# Nanobody contacts on a helix-turn-helix regulator

This site asks a binder to cover exposed hydrophobic side chains while accommodating the charged groups and open backbone around them. The target is a helix-turn-helix transcriptional regulator from Bacillota, possibly a single domain of the full protein. All structures and outcomes here come from computed models and interface scores, not from experiments.

Target sequence: MLHSCFPERLKSLRQEKNMLQQDLAEHLKVSKSTISGWEVGRNQPNYDTLIELSIFFGVSVDYLIGRRNY

Starting nanobody (VHH): QVQLQESGGGLVQAGGSLRLSCAASGGTKFIFAMAWFRQAPGKAREFAAGIVVSGAIIDYEDSVKGRFTISRDNAKNTMYLQMNSLKPEDTAVYYCAARVVLKLEGLFEEEKYNYWGKGTQVTVSS

The predicted pose of the binder on its target:
Amino acid sequence: MLHSCFPERLKSLRQEKNMLQQDLAEHLKVSKSTISGWEVGRNQPNYDTLIELSIFFGVSVDYLIGRRNY
Amino acid sequence: QVQLQESGGGLVQAGGSLRLSCAASGGTKFIFAMAWFRQAPGKAREFAAGIVVSGAIIDYEDSVKGRFTISRDNAKNTMYLQMNSLKPEDTAVYYCAARVVLKLEGLFEEEKYNYWGKGTQVTVSS
């Protein structure tokens, strides 16, 4: 199974904004269990959601998925 | 829960400049994008300028492009619209609006905006 930085980086970015998983879920129009699954590495967002997250948090997609440290 | 307050409107001669401000309070960490919409007398409200709060996307209506500059101070949760080379047709009530849904579809469509200020009058005399 591939190791990915996305779960850890999503959780960190969400916490830096003082957002609960439920807050992020509501604004993305997904379930809280979807967010928690992403943050533990059970599931992955689709490409559109990954782009939306990168724009919202002001980071690159490469940062989110672990290709870059910035 | 998000509250928006516009300021900076007023009367100015054609060719002049104004800077509008929109201060956001309450729930501001959830704001995805902010925009200025304007409504001229007897006309429908229209998009003027918009910004994603991360700064990744900025867009302008064609008639204001090159004359208006939108910006945001994230520390103050305040959006600005610098309006230069003002024309009488820029006369309108300018509304600040914010959206919290994290979707790029319809990013600056009026119908997608959840929170609105009361508007500030801009009058450009010839």

Numbering runs sequentially along each chain, without an antibody scheme. In the starting binder's CDR1 loop, Lys29 hydrogen-bonds to the backbone of target Asn18, while Phe30 and Phe32 lie against the target surface. CDR2 gathers around target Ile55. CDR3 runs past target His27, Leu28 and Lys29, and its Lys103 forms a salt bridge with target Glu52. Each round modifies the best design so far, called the reference, and is compared with it.

## CDR3 and CDR1 around target His27

Round 1 makes the substitution Val100Tyr in CDR3 and scores about level with the reference, so valine stays. Binder Val100 rests against target His27 and hydrogen-bonds to it through its own backbone. Such a bond needs no particular side chain, but the tyrosine variant is modelled too uncertainly to confirm that it survives.

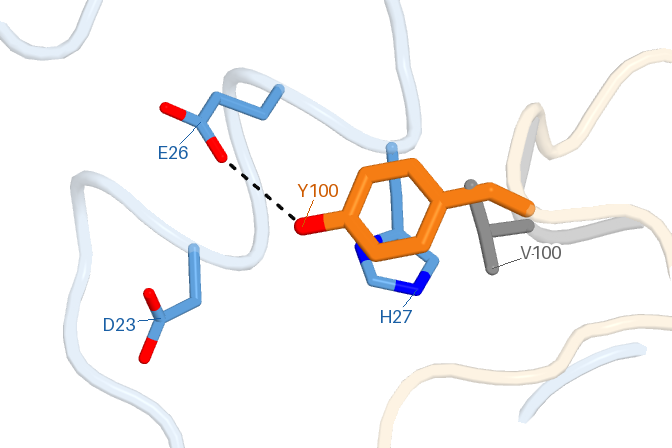
Val100Tyr beside target Asp23, Glu26 and His27, with the old side chain in gray, the new one in orange and target residues in blue. In every panel, a dashed line is a polar contact in that particular model; some don't hold up in repeat predictions, and the text doesn't count them.

Round 2 pairs Phe30Leu with Phe32Ile in CDR1, and the variant is inferior by the score. Binder Phe30 covers target Met19, Asp23 and His27, while binder Phe32 covers target Ile55 and Phe56. No reliable pose emerges. Smaller aliphatic groups may cover less surface than the rings, though neither substitution is tested alone.

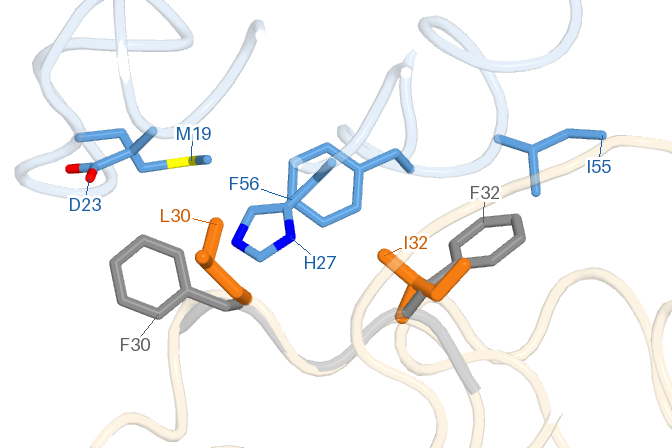
Phe30Leu and Phe32Ile laid onto the reference pose, with target Met19, Asp23, His27, Ile55 and Phe56.

In round 3, Val101Ala in CDR3 scores below the reference. The valine leans on target Lys29, whose long hydrocarbon stem offers a nonpolar surface. Losing two methyl groups plausibly weakens that contact, although the variant's placement is uncertain.

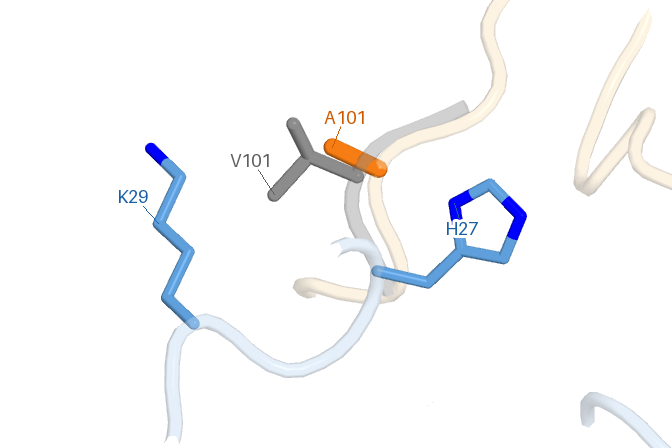
Val101Ala near target His27 and Lys29.

## The surface at target Ile55 and Phe56

Round 4 combines Ile31Leu in CDR1 with Ile57Leu in CDR2; the score is essentially unchanged, and neither is kept. Binder residue 31 only grazes target Phe56 in either form, and binder Leu57 meets target Ile55 as the isoleucine does. Swapping isomers appears to preserve this packing, though elsewhere binder Val100 loses its backbone hydrogen bond to target His27.

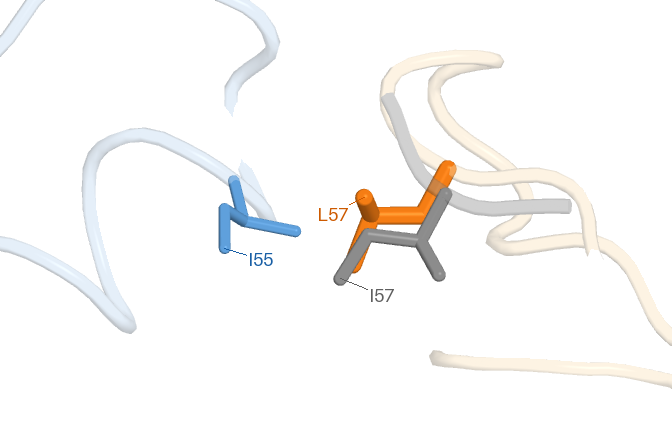
Ile57Leu beside target Ile55.

Round 5 tries Ile57Ala, which is inferior by the score. Alanine is probably too short to cover target Ile55 as the isoleucine does, though there is no dependable model of it. Together with the preceding round, this suggests that nonpolar bulk matters more here than exact branching.

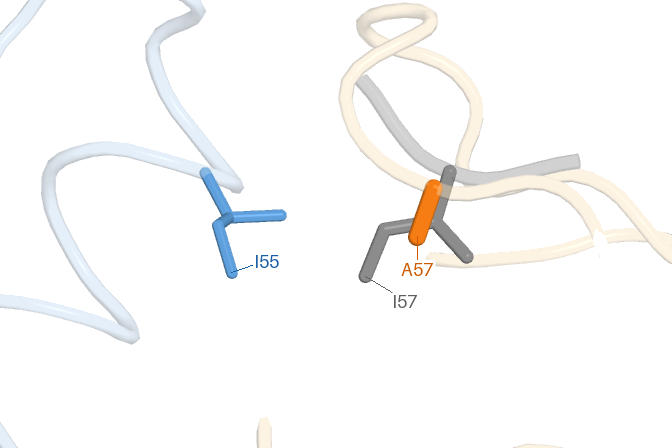
Ile57Ala beside target Ile55.

## Backbone contacts and their neighbours

With Val101Tyr and Leu102Val in CDR3, round 6 scores below the reference. Binder Val101 contacts target Lys29, and binder Leu102 sits against target His27, Leu28 and Phe56, sharing a backbone-to-backbone hydrogen bond with the histidine. The variant cannot be placed with confidence. A bulky ring at 101, a shorter reach at 102, or both could be responsible.

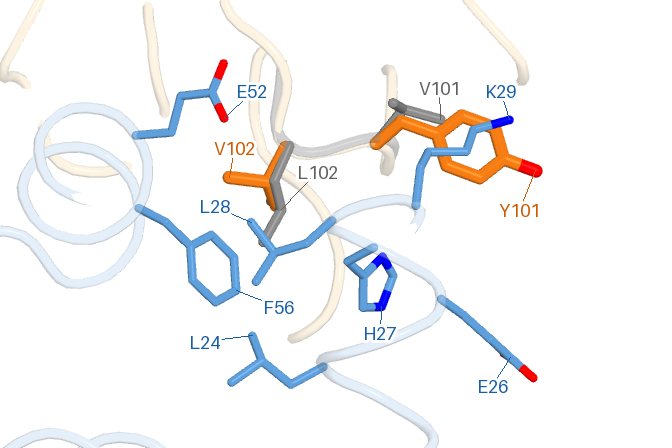
Val101Tyr and Leu102Val among target His27, Leu28, Lys29, Glu52 and Phe56.

Round 7 introduces Lys29Arg in CDR1 and Leu104Gly in CDR3, and proves inferior by the score. In the reference, binder Lys29 bonds to the backbone of target Asn18. Binder Leu104 touches target Glu52 and Ile55, and its backbone bonds to that glutamate. Glycine removes the packing side chain and loosens the loop, a plausible cost, but the pose is unresolved and arginine may contribute.

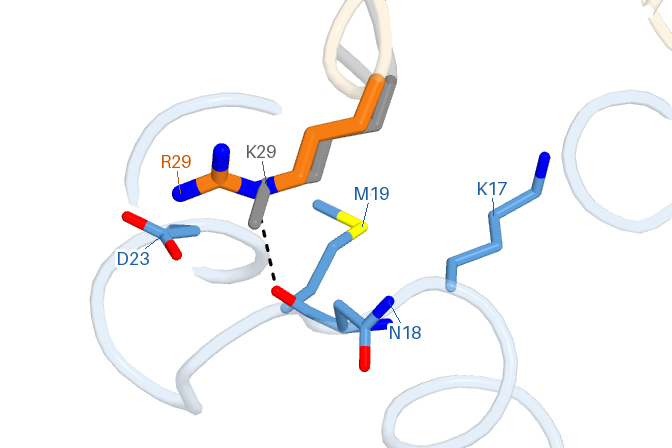
Lys29Arg near target Lys17, Asn18, Met19 and Asp23.

Ser54Met in CDR2, the substitution in round 8, roughly ties with the reference and is not retained. The serine hydrogen-bonds to the backbone of target Ile55, which a methionine side chain cannot do. That bond may be dispensable, or new nonpolar contact may offset it; the model is too uncertain to say.

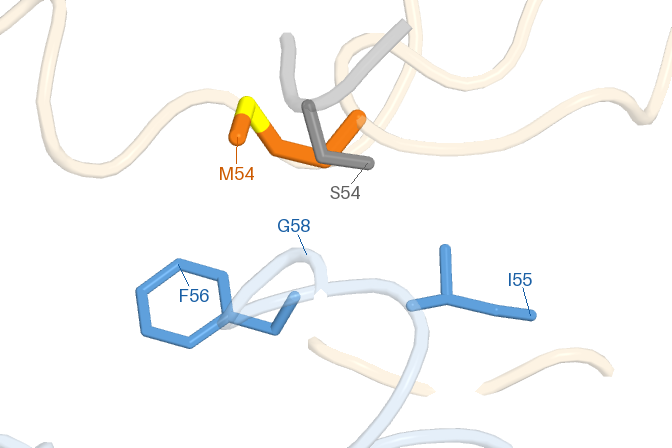
Ser54Met near target Ile55, Phe56 and Gly58.

Round 9 joins Lys29Phe in CDR1 to Val52Thr in CDR2, and the pair scores below the reference. Phenylalanine cannot reproduce the lysine's hydrogen bond to target Asn18, and threonine adds a hydroxyl where valine meets target Ile55. With two changes and no trustworthy pose, the cause stays open.

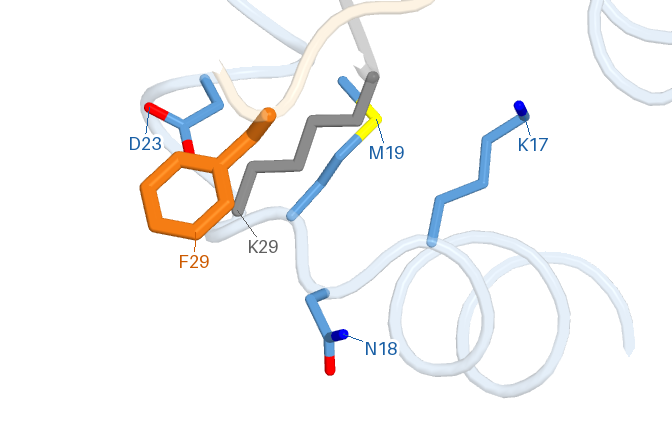
Lys29Phe laid onto the reference pose, with target Lys17, Asn18, Met19 and Asp23.

Round 10 joins Val52Thr in CDR2 to Leu102Ile in CDR3, and the pair scores far above the reference. Both are carried forward. Binder Thr52 still lies against target Ile55. Binder Ile102 keeps the backbone bond to target His27 and the contacts with target His27, Leu28 and Phe56, and now also reaches target Glu52.

Other contacts shift as well. Binder Val53 comes against target Phe56, binder Ser54 against target Ile55, and the backbone of binder Lys29 bonds to target Lys17, while binder Ala56 leaves target Ile55. The two β-branched replacements may let the loops settle more snugly, but neither can be credited alone.

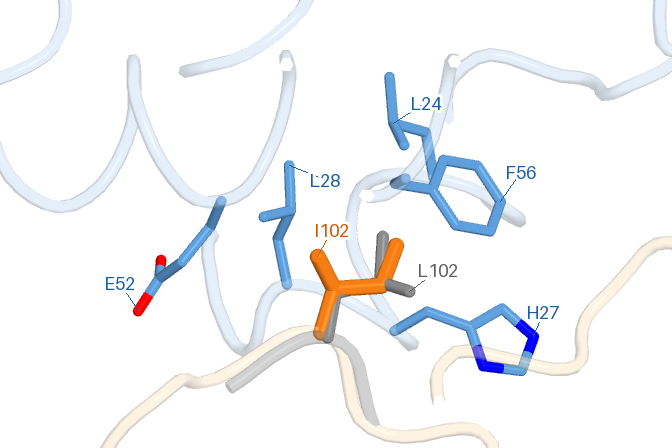
Leu102Ile among target Leu24, His27, Leu28, Glu52 and Phe56.

## The flanks at target Met19, Glu52 and Phe57

In round 11, Phe30Tyr and Ile31Thr in CDR1 give a variant that is far inferior by the score. Binder Phe30 covers target Met19, Asp23 and His27, whereas binder Ile31 merely brushes target Phe56. Each substitution adds a hydroxyl, which is costly to bury without a partner. That is one possible explanation, since the variant has no well-defined pose.

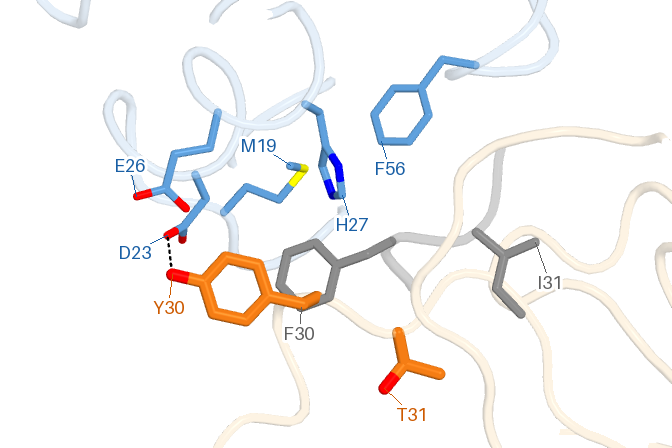
Phe30Tyr and Ile31Thr with target Met19, Asp23, Glu26, His27 and Phe56.

Round 12 makes Ser54Phe in CDR2, which is far superior by the score and becomes the reference. The serine's hydrogen bond and packing at target Ile55 give way to ring contacts with target Phe56, Phe57 and Gly58, where a helix ends. This single substitution isolates the effect. Methionine made little difference here, albeit in the starting design, so a broad, rigid ring seems to offer more than hydrophobicity alone.

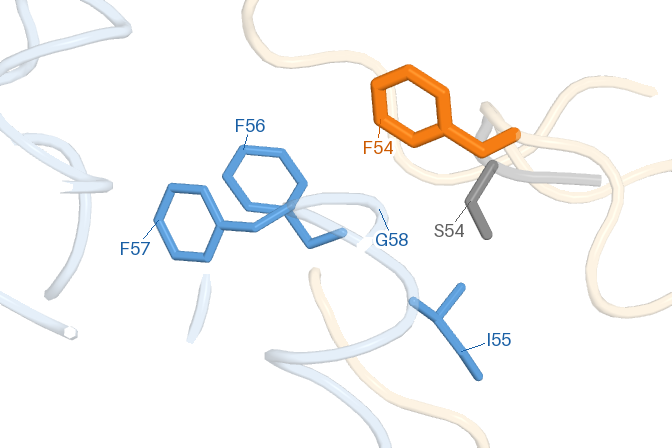
Ser54Phe beside target Ile55, Phe56, Phe57 and Gly58.

Round 13, with Phe30Gln in CDR1 and Leu104Phe in CDR3, scores far below the reference. Glutamine puts a flexible polar group in place of the ring over target Met19, Asp23 and His27. Phenylalanine enlarges a leucine that now fits against target Ile51, Glu52 and Ile55. Lost coverage or crowding could explain the drop, but the new contacts cannot be modelled reliably.

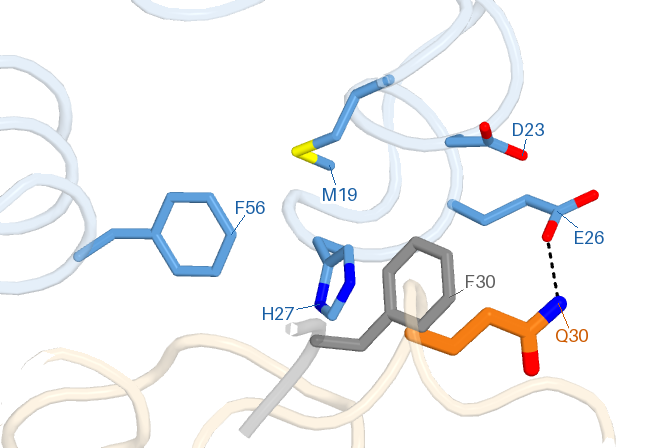
Phe30Gln with target Met19, Asp23, Glu26, His27 and Phe56.

## CDR2 and CDR3, at and beyond the contact surface

Round 14 tests Ile58Thr in CDR2 with Glu111Asp in CDR3 and scores on a par with the reference, which stays in place. Neither binder position holds a steady contact with the target before or after, consistent with the flat result.

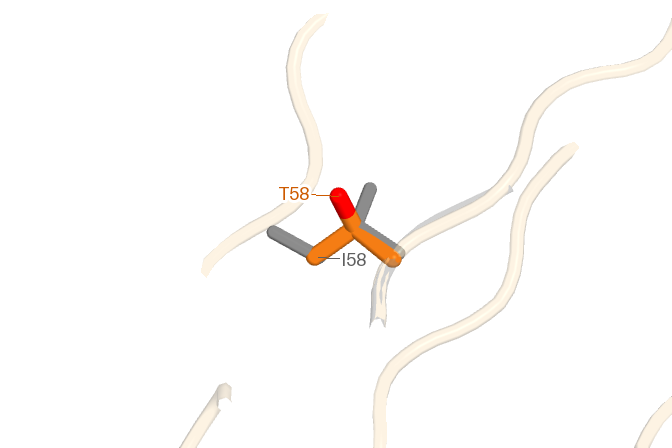
Ile58Thr, with no target residue close enough to be drawn.

Ile57Ser in CDR2 and Leu104Asn in CDR3 make up round 15, which is far inferior by the score. Binder Ser57 loses the isoleucine's contact with target Ile55. Binder Asn104 retains the backbone bond and packing at target Glu52 but no longer touches target Ile51 or Ile55. Both polar replacements thus withdraw cover from the same hydrophobic patch, the likely cause, although their shares cannot be separated.

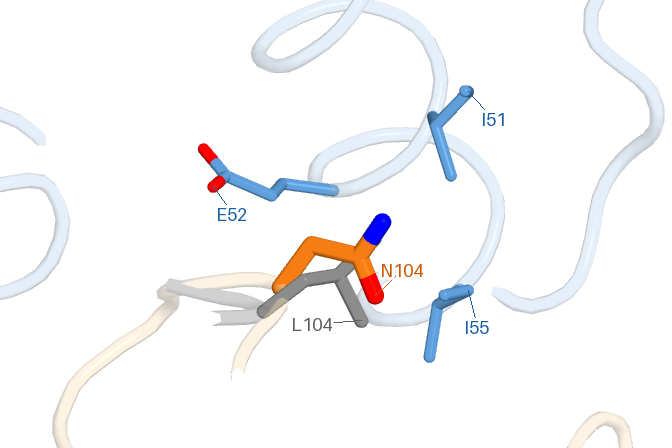
Leu104Asn beside target Ile51, Glu52 and Ile55.

Round 16 takes Glu111Asp alone; it about matches the reference and is set aside. The shorter side chain keeps its negative charge, and neither form engages the target consistently.

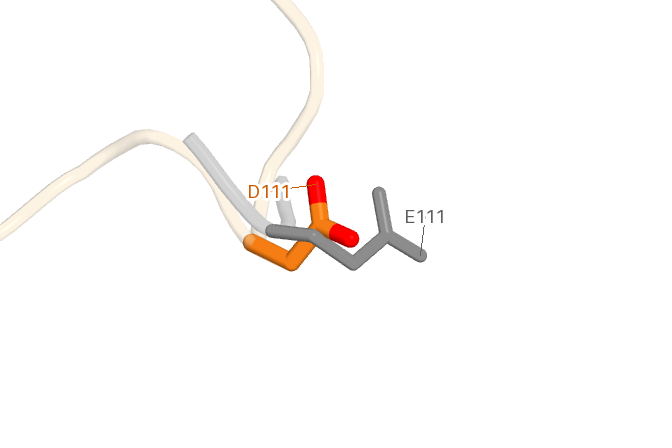
Glu111Asp, with no target residue near enough to show.

Round 17 combines Glu111Asp with Tyr113Met in CDR3 and scores above the reference, so both are kept. Neither position has a lasting target contact in either design, so the contacts do not explain the gain. Since Glu111Asp alone is neutral, the result points to Tyr113Met, by itself or with the aspartate, perhaps through an effect on loop shape.

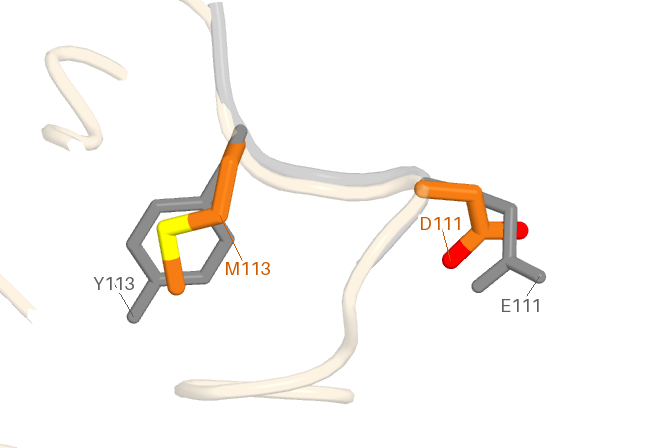
Glu111Asp and Tyr113Met, with no target residue within drawing range.

Round 18 applies Phe54Leu in CDR2 and Ile102Lys in CDR3, and scores far below the reference. Leucine removes the ring that covers target Phe56, Phe57 and Gly58. Lysine brings a charge to a position that lies against target Leu28 and Phe56, and nearby target Glu52 may not compensate. Either change could be costly, and the variant has no credible pose.

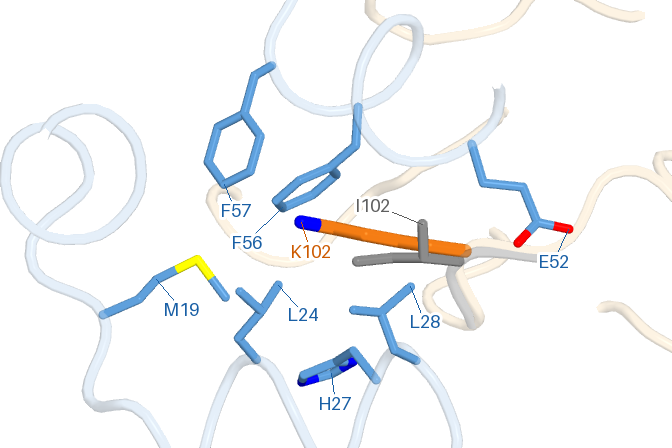
Ile102Lys laid onto the reference pose, with target Leu24, His27, Leu28, Glu52 and Phe56.

## The whole interface

The best design overall is the one from round 17, which carries Val52Thr, Ser54Phe, Leu102Ile, Glu111Asp and Tyr113Met. It scores far above the starting nanobody, and its interface is predicted with confidence.

Final sequence: QVQLQESGGGLVQAGGSLRLSCAASGGTKFIFAMAWFRQAPGKAREFAAGITVFGAIIDYEDSVKGRFTISRDNAKNTMYLQMNSLKPEDTAVYYCAARVVIKLEGLFEEDKMNYWGKGTQVTVSS

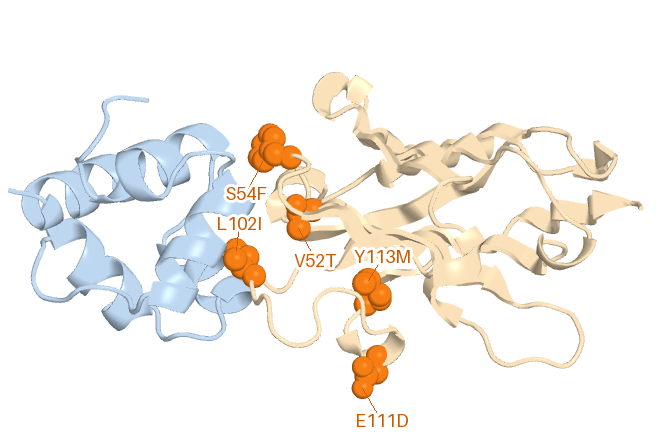
The final complex, with the target in pale blue, the binder in pale orange and side chains that differ from the start as orange spheres.

The predictions favor broad nonpolar coverage of target Ile55 and Phe56. Binder Phe32 touches both; binder Thr52, Ile57 and Leu104 surround the isoleucine; and binder Val53, Phe54 and Ile102 meet the phenylalanine. The clearest single preferences are an aromatic ring at binder position 54, a sizeable aliphatic group at 57, and valine over alanine at 101. Thr52 and Ile102 are favored as a pair, and Met113 alongside Asp111 helps without steady target contact.

The favored model also keeps binder Phe30 over target Met19 and His27. Its hydrogen bonds all involve backbone on at least one side, linking binder Val100 and Ile102 to target His27, binder Lys29 to target Asn18, binder Lys103 to target Leu28, and binder Leu104 to target Glu52. The starting salt bridge is absent.

The predictions disfavor designs that replace the CDR1 phenylalanines or binder Lys29, make positions 57 and 104 polar, put glycine or phenylalanine at 104, or shorten or charge position 102. These cautions come from paired substitutions, so they apply most firmly to the combinations tried. Overall, the modelled site favors aromatic rings at binder positions 30, 32 and 54, and branched aliphatic side chains at 57, 101, 102 and 104.